Side-chain replacements in a minibinder directed at an antibiotic biosynthesis monooxygenase

The target was an antibiotic biosynthesis monooxygenase from Pseudomonadota, or possibly one domain of it. The site comprised helices, neighboring strands and their connecting loops.

Target sequence: MYAVIFRARIANLDEEYVRLAAQLRQLAFEKYGCLDFIALSEGEQELAISYWPDEDAIVAWKADPLHRHAQQQGRKLWYQDYQVQVVKVTRQYPALQ

Starting 63-residue binder: SRTEFIRWFYRTFAKDNEKMSEDEFVDRLLSEVERLAARSGGDGNEESALFRVLASYAIPVAS

Modelled complex:
């Protein structure tokens, strides 16, 4: 199982961002096999983690035409900067707290 | 309207997340938007606050 860690500083958001982000969430789960997703925002910072069965799913998701368009728009309009890390989940434990 | 946009967002999102009812979601978001806009002042702040609040429930477009 793999996780994608996304961290960004927001420049500005608009209605197009919200509509596209909602469409992409549906697409990730329904077409590309996203297993789970969590996001938190504080001030200008956004953190998101998504979970995937394998790297091939992540590669296919990143190559999706709608997602590629959204990545380009994000770099131009919505984010000051962002970072993406792909990590392998080597161990997982149930939450005890 | 803002309320209609929030309801559309919930309906698109809610099939994957059922933590609260549509009416509860609308009431909470409208209250949150009003509080954020009041702290910033000015007419355009309500719309910006709406988008920031809603974005926290969606997948980031570059992720």
């Amino acid at each position: 199982m793999y996780a994608v860690i996304f961290r960004a500083r927001i420049a500005n958001l608009d209605e197009e961002y919200v509509r596209l982000a909602a469409q992409l969430r549906q697409l990730a789960f329904e077409k590309y096999g996203c297993l789970d997703f969590i996001a938190l925002s504080e001030g200008e910072q956004e953190l998101a983690i998504s979970y995937w069965p394998d790297e091939d799913a992540i590669v296919a998701w990143k190559a999706d035409p709608l997602h590629r368009h959204a990545q380009q728009q994000g770099r131009k309009l919505w984010y000051q900067d962002y970072q993406v890390q792909v990590v392998k989940v080597t161990r997982q434990y149930p939450a005890l707290q | 309207s803002r309320t209609e946009f929030i309801r559309w967002f919930y309906r698109t999102f809610a099939k994957d997340n059922e933590k609260m009812s549509e009416d509860e979601f609308v009431d909470r978001l409208l209250s949150e938007v009003e509080r954020l806009a009041a702290r910033s002042g000015g007419d355009g702040n309500e719309e910006s606050a709406l988008f920031r609040v809603l974005a926290s429930y969606a997948i980031p477009v570059a992720s």

All structures were predicted, and every outcome was calculated from the modelled interface rather than measured. Each variant was built on and compared with the best design so far, termed the reference. Replaced residues belong to the binder, and their contact partners to the target.

1. R52W/A55Y introduced aromatic residues into helix 3 of the starting design, which had no reliable pose from which to read contacts. The variant ranked lower and was discarded. It too lacked a dependable pose, leaving the decline unexplained.

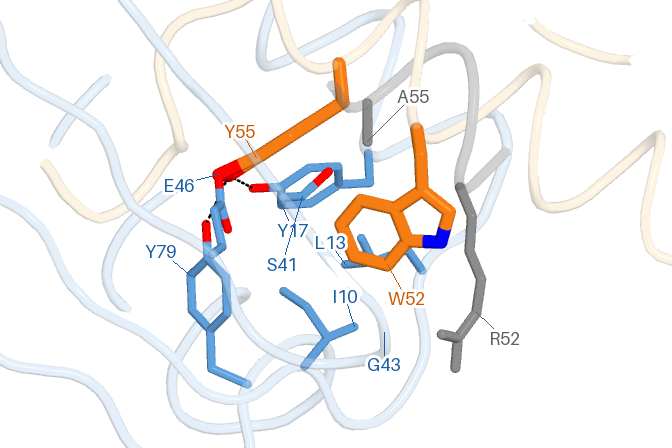
R52W/A55Y is shown near target Ile10, Leu13 and Tyr17, with old side chains gray, new ones orange and target residues blue. Dashes in these pictures mark polar contacts in a single prediction; the text follows the consensus of the predictions, so the two can differ.

2. F5L/V61L placed leucines in helix 1 and the C-terminal loop, where the original contacts were likewise unknown. The pair underperformed in silico and was dropped. Placement on the target remained too uncertain to suggest a cause.

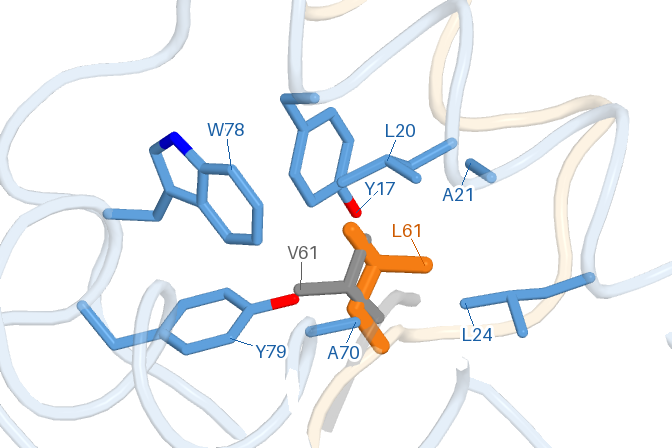
V61L is shown with target Tyr17, Leu24, Trp78 and Tyr79.

3. F51Y/S56L altered two helix 3 residues with no assignable partners. This variant ranked far higher and became the reference. In the pose that emerged, Tyr51 lay against target Leu13, Asp14, Glu15 and Val18, while Leu56 covered the strand residues Ala39, Leu40 and Ser41. Leucine plausibly supplied nonpolar surface that serine lacked, although neither replacement was tested alone.

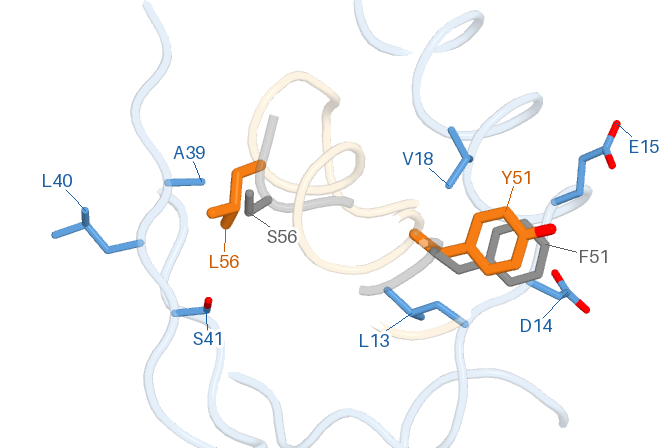
F51Y/S56L is shown with target Leu13, Val18, Ala39 and Leu40.

4. D43K/I59M changed two loop residues. Asp43 had no persistent partner, whereas Ile59 touched target Arg25 and Phe37 and shared a backbone-to-backbone hydrogen bond with Ala21. The pair was computed to be favorable and was retained. Met59 kept those contacts and added target Ala28 and Trp61. Since Lys43 also lacked a steady partner, methionine's longer reach was the likelier cause.

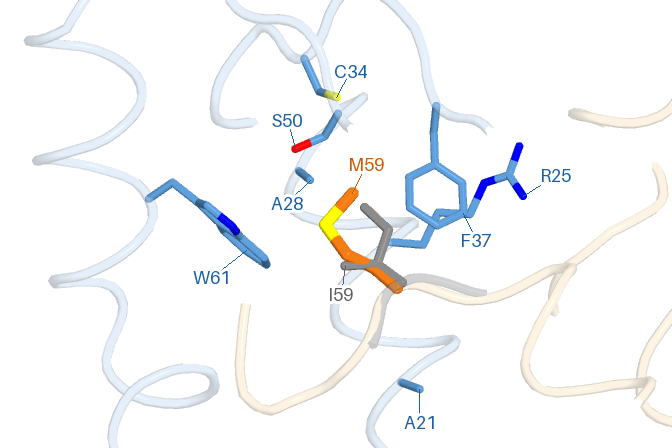
I59M is shown with target Arg25, Ala28, Phe37 and Trp61.

5. F9I/S63Y replaced Phe9 of helix 1, which met target Val18 and Ala22, and terminal Ser63, which touched target Phe6 and formed a backbone hydrogen bond to Lys62. The variant ranked far lower and was rejected. No reliable pose survived. Lost aromatic packing or added terminal bulk could have been responsible.

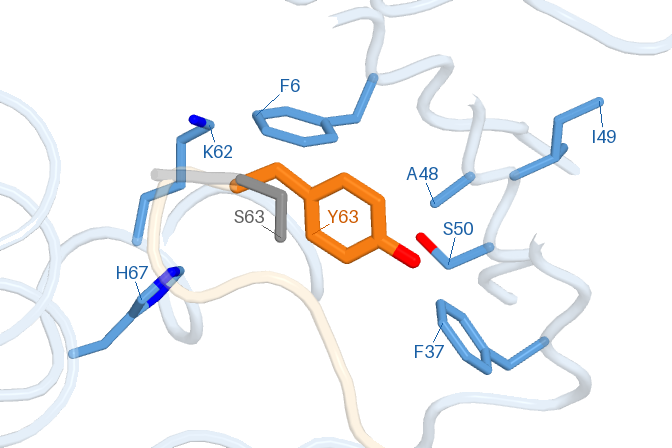
S63Y is shown with target Phe6, Phe37 and Lys62.

6. N17I/S48Q replaced Asn17 of helix 1, which grazed target Arg25, and Ser48 of helix 3, which had no stable contact. The variant outperformed the reference in silico and succeeded it. Ile17 rested against target Arg25, Gln26 and Phe29, and Gln48 met target Asn12 and hydrogen-bonded to the Leu13 backbone. Binder Glu18 also gained a salt bridge to target Arg25, and binder Arg52 a hydrogen bond to the target Gln45 backbone. Both nonpolar packing and longer polar reach may have contributed.

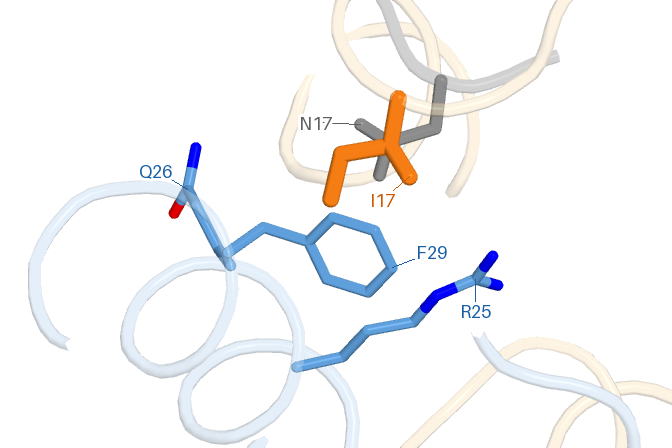
N17I is shown with target Arg25, Gln26 and Phe29.

7. F13H/Y57Q exchanged Phe13 of helix 1, which contacted target Ala22 and Gln23, and Tyr57 of helix 3, whose backbone hydrogen-bonded to target Arg25. Computed to be strongly unfavorable, the pair was dropped. The binder could no longer be placed with confidence, perhaps because the more polar side chains weakened packing at the interface or within the binder.

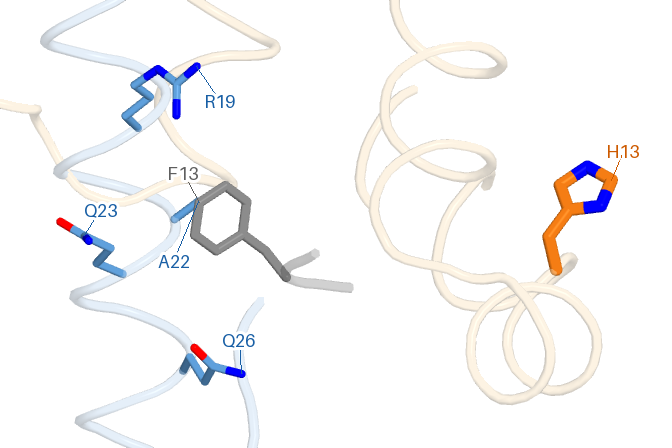
F13H is overlaid on the earlier pose, near target Ala22 and Gln23.

8. M59I/V61A restored isoleucine where Met59 had reached target Ala28 and Trp61, and shortened loop residue Val61, which sat among target Tyr17, Leu20, Ala21, Leu24, Ala70, Trp78 and Tyr79. The variant ranked far lower, so the reference stood. Ile59 lost Ala28 and Trp61, while Ala61 packed against only Tyr17, Ala70 and Trp78. Backbone hydrogen bonds persisted at both positions, suggesting that the cost lay in underfilled hydrophobic space.

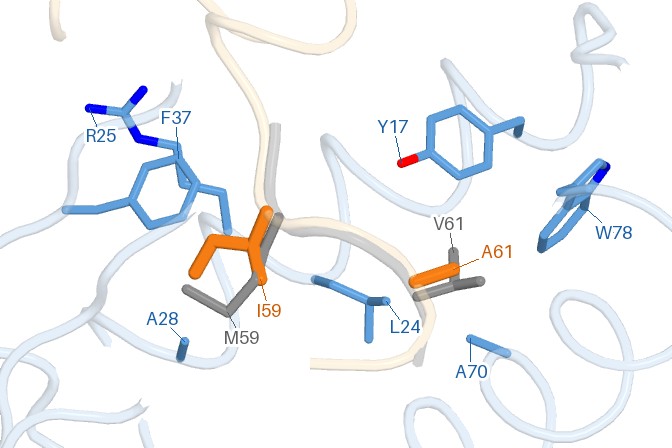
M59I/V61A is shown with target Tyr17, Leu24, Phe37 and Trp78.

9. F13V put a small, branched side chain where Phe13 had touched target Ala22 and Gln23. It ranked higher and was carried forward. Val13 kept only Ala22, and binder Phe5 gained target Arg19, but other contacts disappeared, including the salt bridge from binder Glu18 to target Arg25. Helix 1 may have settled differently, though the contacts did not clearly explain the gain.

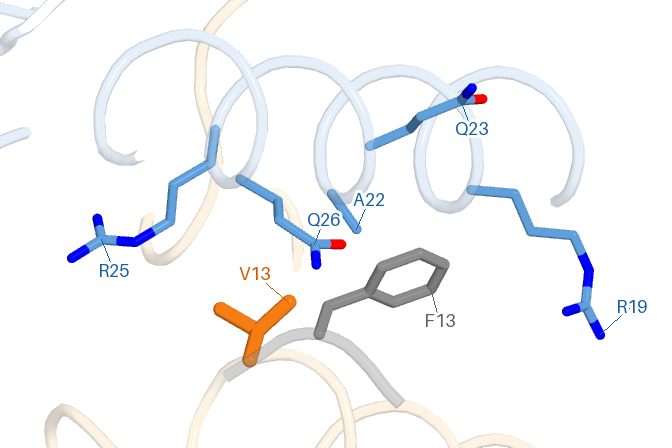
F13V is shown with target Arg19, Ala22 and Gln23.

10. F5E/L56R introduced charges at Phe5, which lay on target Glu15, Val18 and Arg19, and at Leu56, which covered target Ala39, Leu40, Ser41 and Glu46. The variant underperformed markedly in silico and was discarded. Glu5 sat near the like-charged target Glu15, and Arg56 offered only a hydrogen bond to Ser41. Repulsion probably compounded the loss of hydrophobic packing.

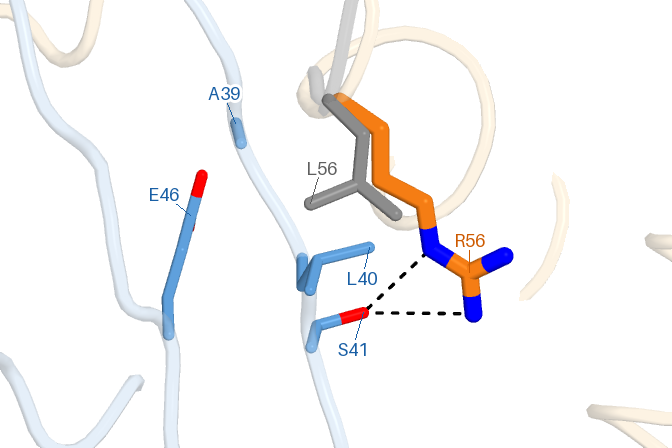
L56R is shown with target Ala39, Leu40, Ser41 and Glu46.

11. L56R/A62L combined the same replacement of the strand-facing Leu56 with enlargement of loop residue Ala62, which touched target Tyr79 and Tyr82. It ranked lower and was not kept. Leu62 added target Phe6, Gln71, Gly74 and Arg75, but Arg56 touched only Ser41, and binder Arg52 lost its bond to target Gln45. Losses along the strands apparently outweighed any benefit in the loop.

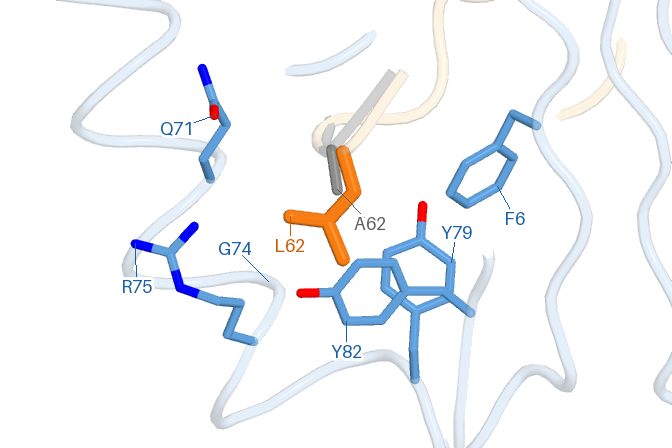
A62L is shown with target Phe6, Gln71, Tyr79 and Tyr82.

12. V13Q/S63Y enlarged Val13, which met target Ala22, and Ser63, which met target Phe6. The pair was computed to be highly unfavorable and was rejected. Gln13 still touched Ala22, while Tyr63 spread over target Val4, Phe6, Phe37, Ala48 and Ser50 and formed new hydrogen bonds. These richer contacts did not account for the decline.

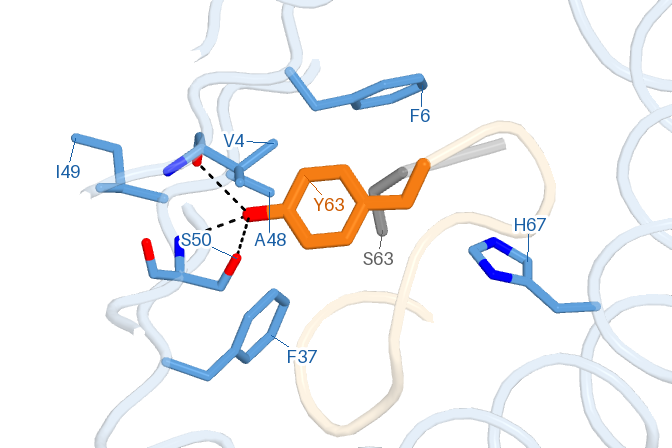
S63Y is shown with target Val4, Phe6, Phe37 and Ser50.

13. R28A truncated a helix 2 arginine that had no lasting contact with the target. The variant ranked about level with the reference, which was kept. Ala28 was equally unengaged, consistent with a position outside the interface.

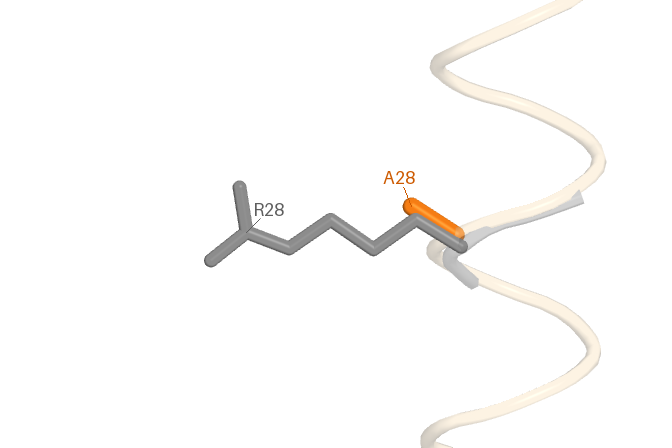
R28A is shown with no target residue near enough to draw.

14. F5L removed the helix 1 ring that spanned target Glu15, Val18 and Arg19. On its own, this replacement ranked far lower and was set aside. Leu5 retained only Glu15, and new contacts from binder Trp8 and Phe9 to target Ala22 did not compensate. The broad phenyl ring appeared to cover this helical surface in a way leucine could not.

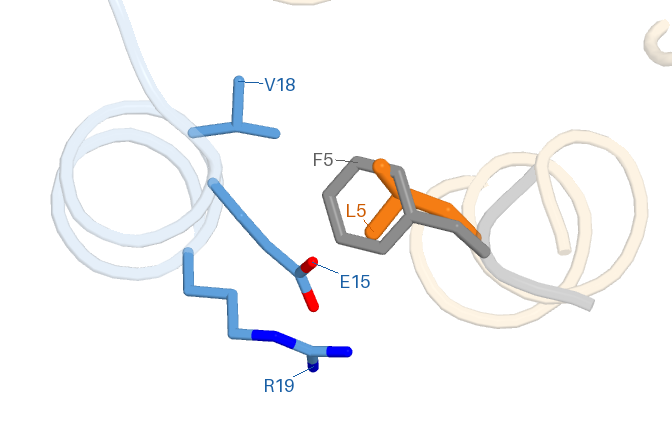
F5L is shown with target Glu15, Val18 and Arg19.

15. Y51F/R52I removed the hydroxyl of Tyr51, which lay on target Leu13, Asp14, Glu15 and Val18, and replaced Arg52, which touched target Ile10, Leu13 and Glu44 and bonded to the Gly43 and Gln45 backbones. The variant underperformed severely in silico and was dropped. It had no trustworthy pose. Loss of arginine's hydrogen bonds was a plausible cause, but the hydroxyl's role was not isolated.

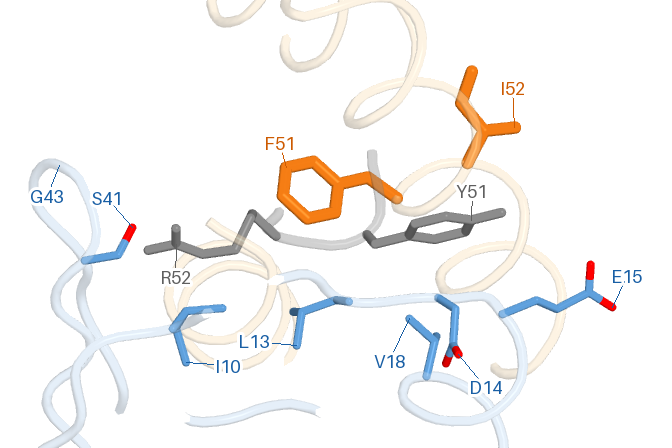
Y51F/R52I is overlaid on the earlier pose, near target Ile10, Leu13, Glu15 and Gly43.

16. A58M/P60D altered the loop at Ala58, which touched target Ala21, and Pro60, which nestled against target Phe6, Phe37 and Ala48. It ranked far lower, leaving the reference unchanged. The pose became uncertain. A carboxylate would probably suit that nonpolar patch poorly, although lost proline rigidity or crowding by methionine could also have mattered.

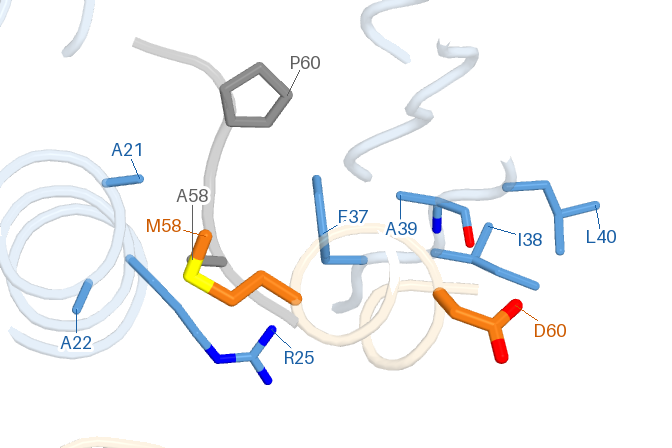
A58M/P60D is overlaid on the earlier pose, near target Ala21, Arg25 and Phe37.

17. F5Y/M59H added polarity at Phe5, which contacted target Glu15, Val18 and Arg19, and at Met59, then against target Leu24, Arg25, Phe37 and Trp61. The combination was computed to be very unfavorable and was discarded. Tyr5 lost Arg19, whereas His59 kept methionine's partners. Poorer helix coverage, burial of a polar imidazole, or both may have been responsible.

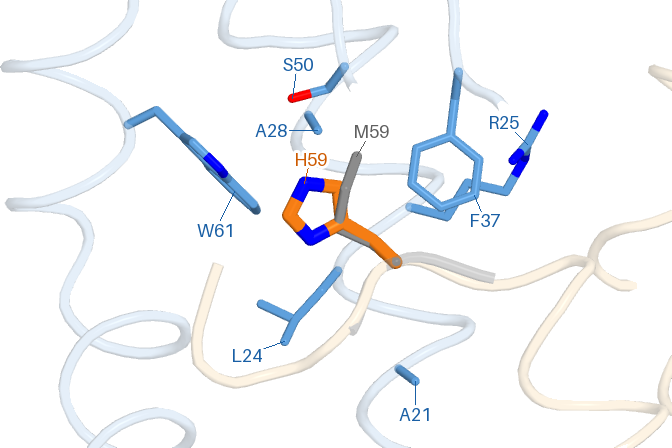
M59H is shown with target Leu24, Arg25, Phe37 and Trp61.

18. R52N shortened the helix 3 arginine that lay along target Ile10, Leu13 and Glu44 and bonded to the Gly43 and Gln45 backbones. It underperformed in silico and was not adopted. Asn52 merely brushed Ile10 and Leu13, suggesting that polarity without arginine's length was insufficient.

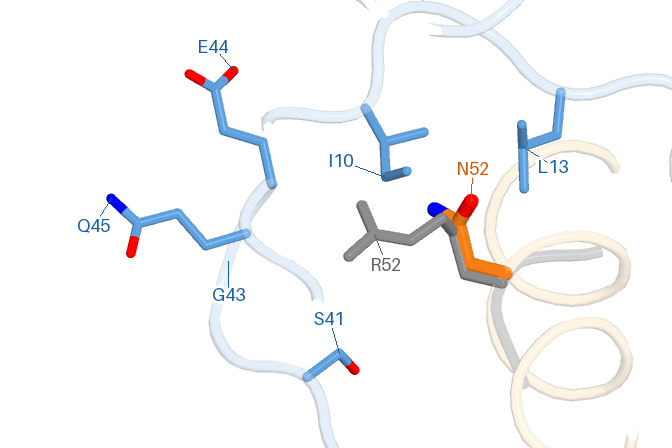
R52N is shown with target Ile10, Leu13, Gly43 and Gln45.

The best design overall was variant 9, carrying F13V/N17I/D43K/S48Q/F51Y/S56L/I59M. It ranked far higher than the starting design and had a confidently predicted interface.

Final sequence: SRTEFIRWFYRTVAKDIEKMSEDEFVDRLLSEVERLAARSGGKGNEEQALYRVLALYAMPVAS

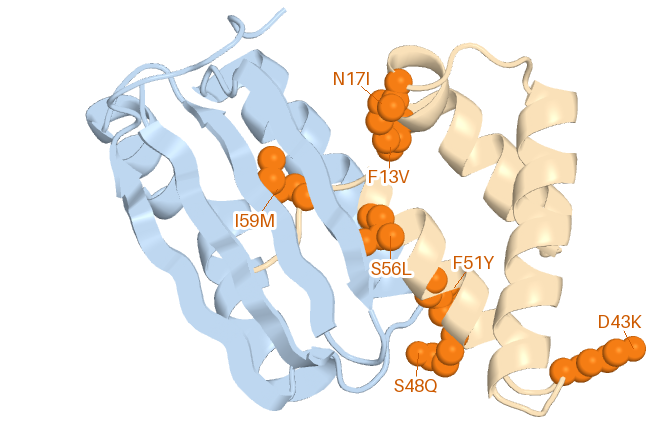
The final complex is shown with the target pale blue, the binder pale orange and side chains differing from the start as orange spheres.

The predictions favored a binder whose C-terminal loop filled the target's hydrophobic space with a flexible Met59, a compact Pro60 and a branched Val61, supported by backbone hydrogen bonds to target Ala21 and Tyr79. On binder helix 3, they favored nonpolar Leu56 against the strands, Tyr51 near target Leu13 and Val18, and long hydrogen-bond donors at positions 48 and 52 to reach the target backbone. On helix 1, they favored phenylalanine at position 5 and aliphatic residues at 13 and 17. Of these preferences, only binder Phe5, Val13 and Arg52 were isolated by single replacements. Paired replacements argued against charge at binder positions 5, 56 and 60, polar residues at 13 and 59, a smaller residue at 61, and tyrosine at 63, even where it added contacts.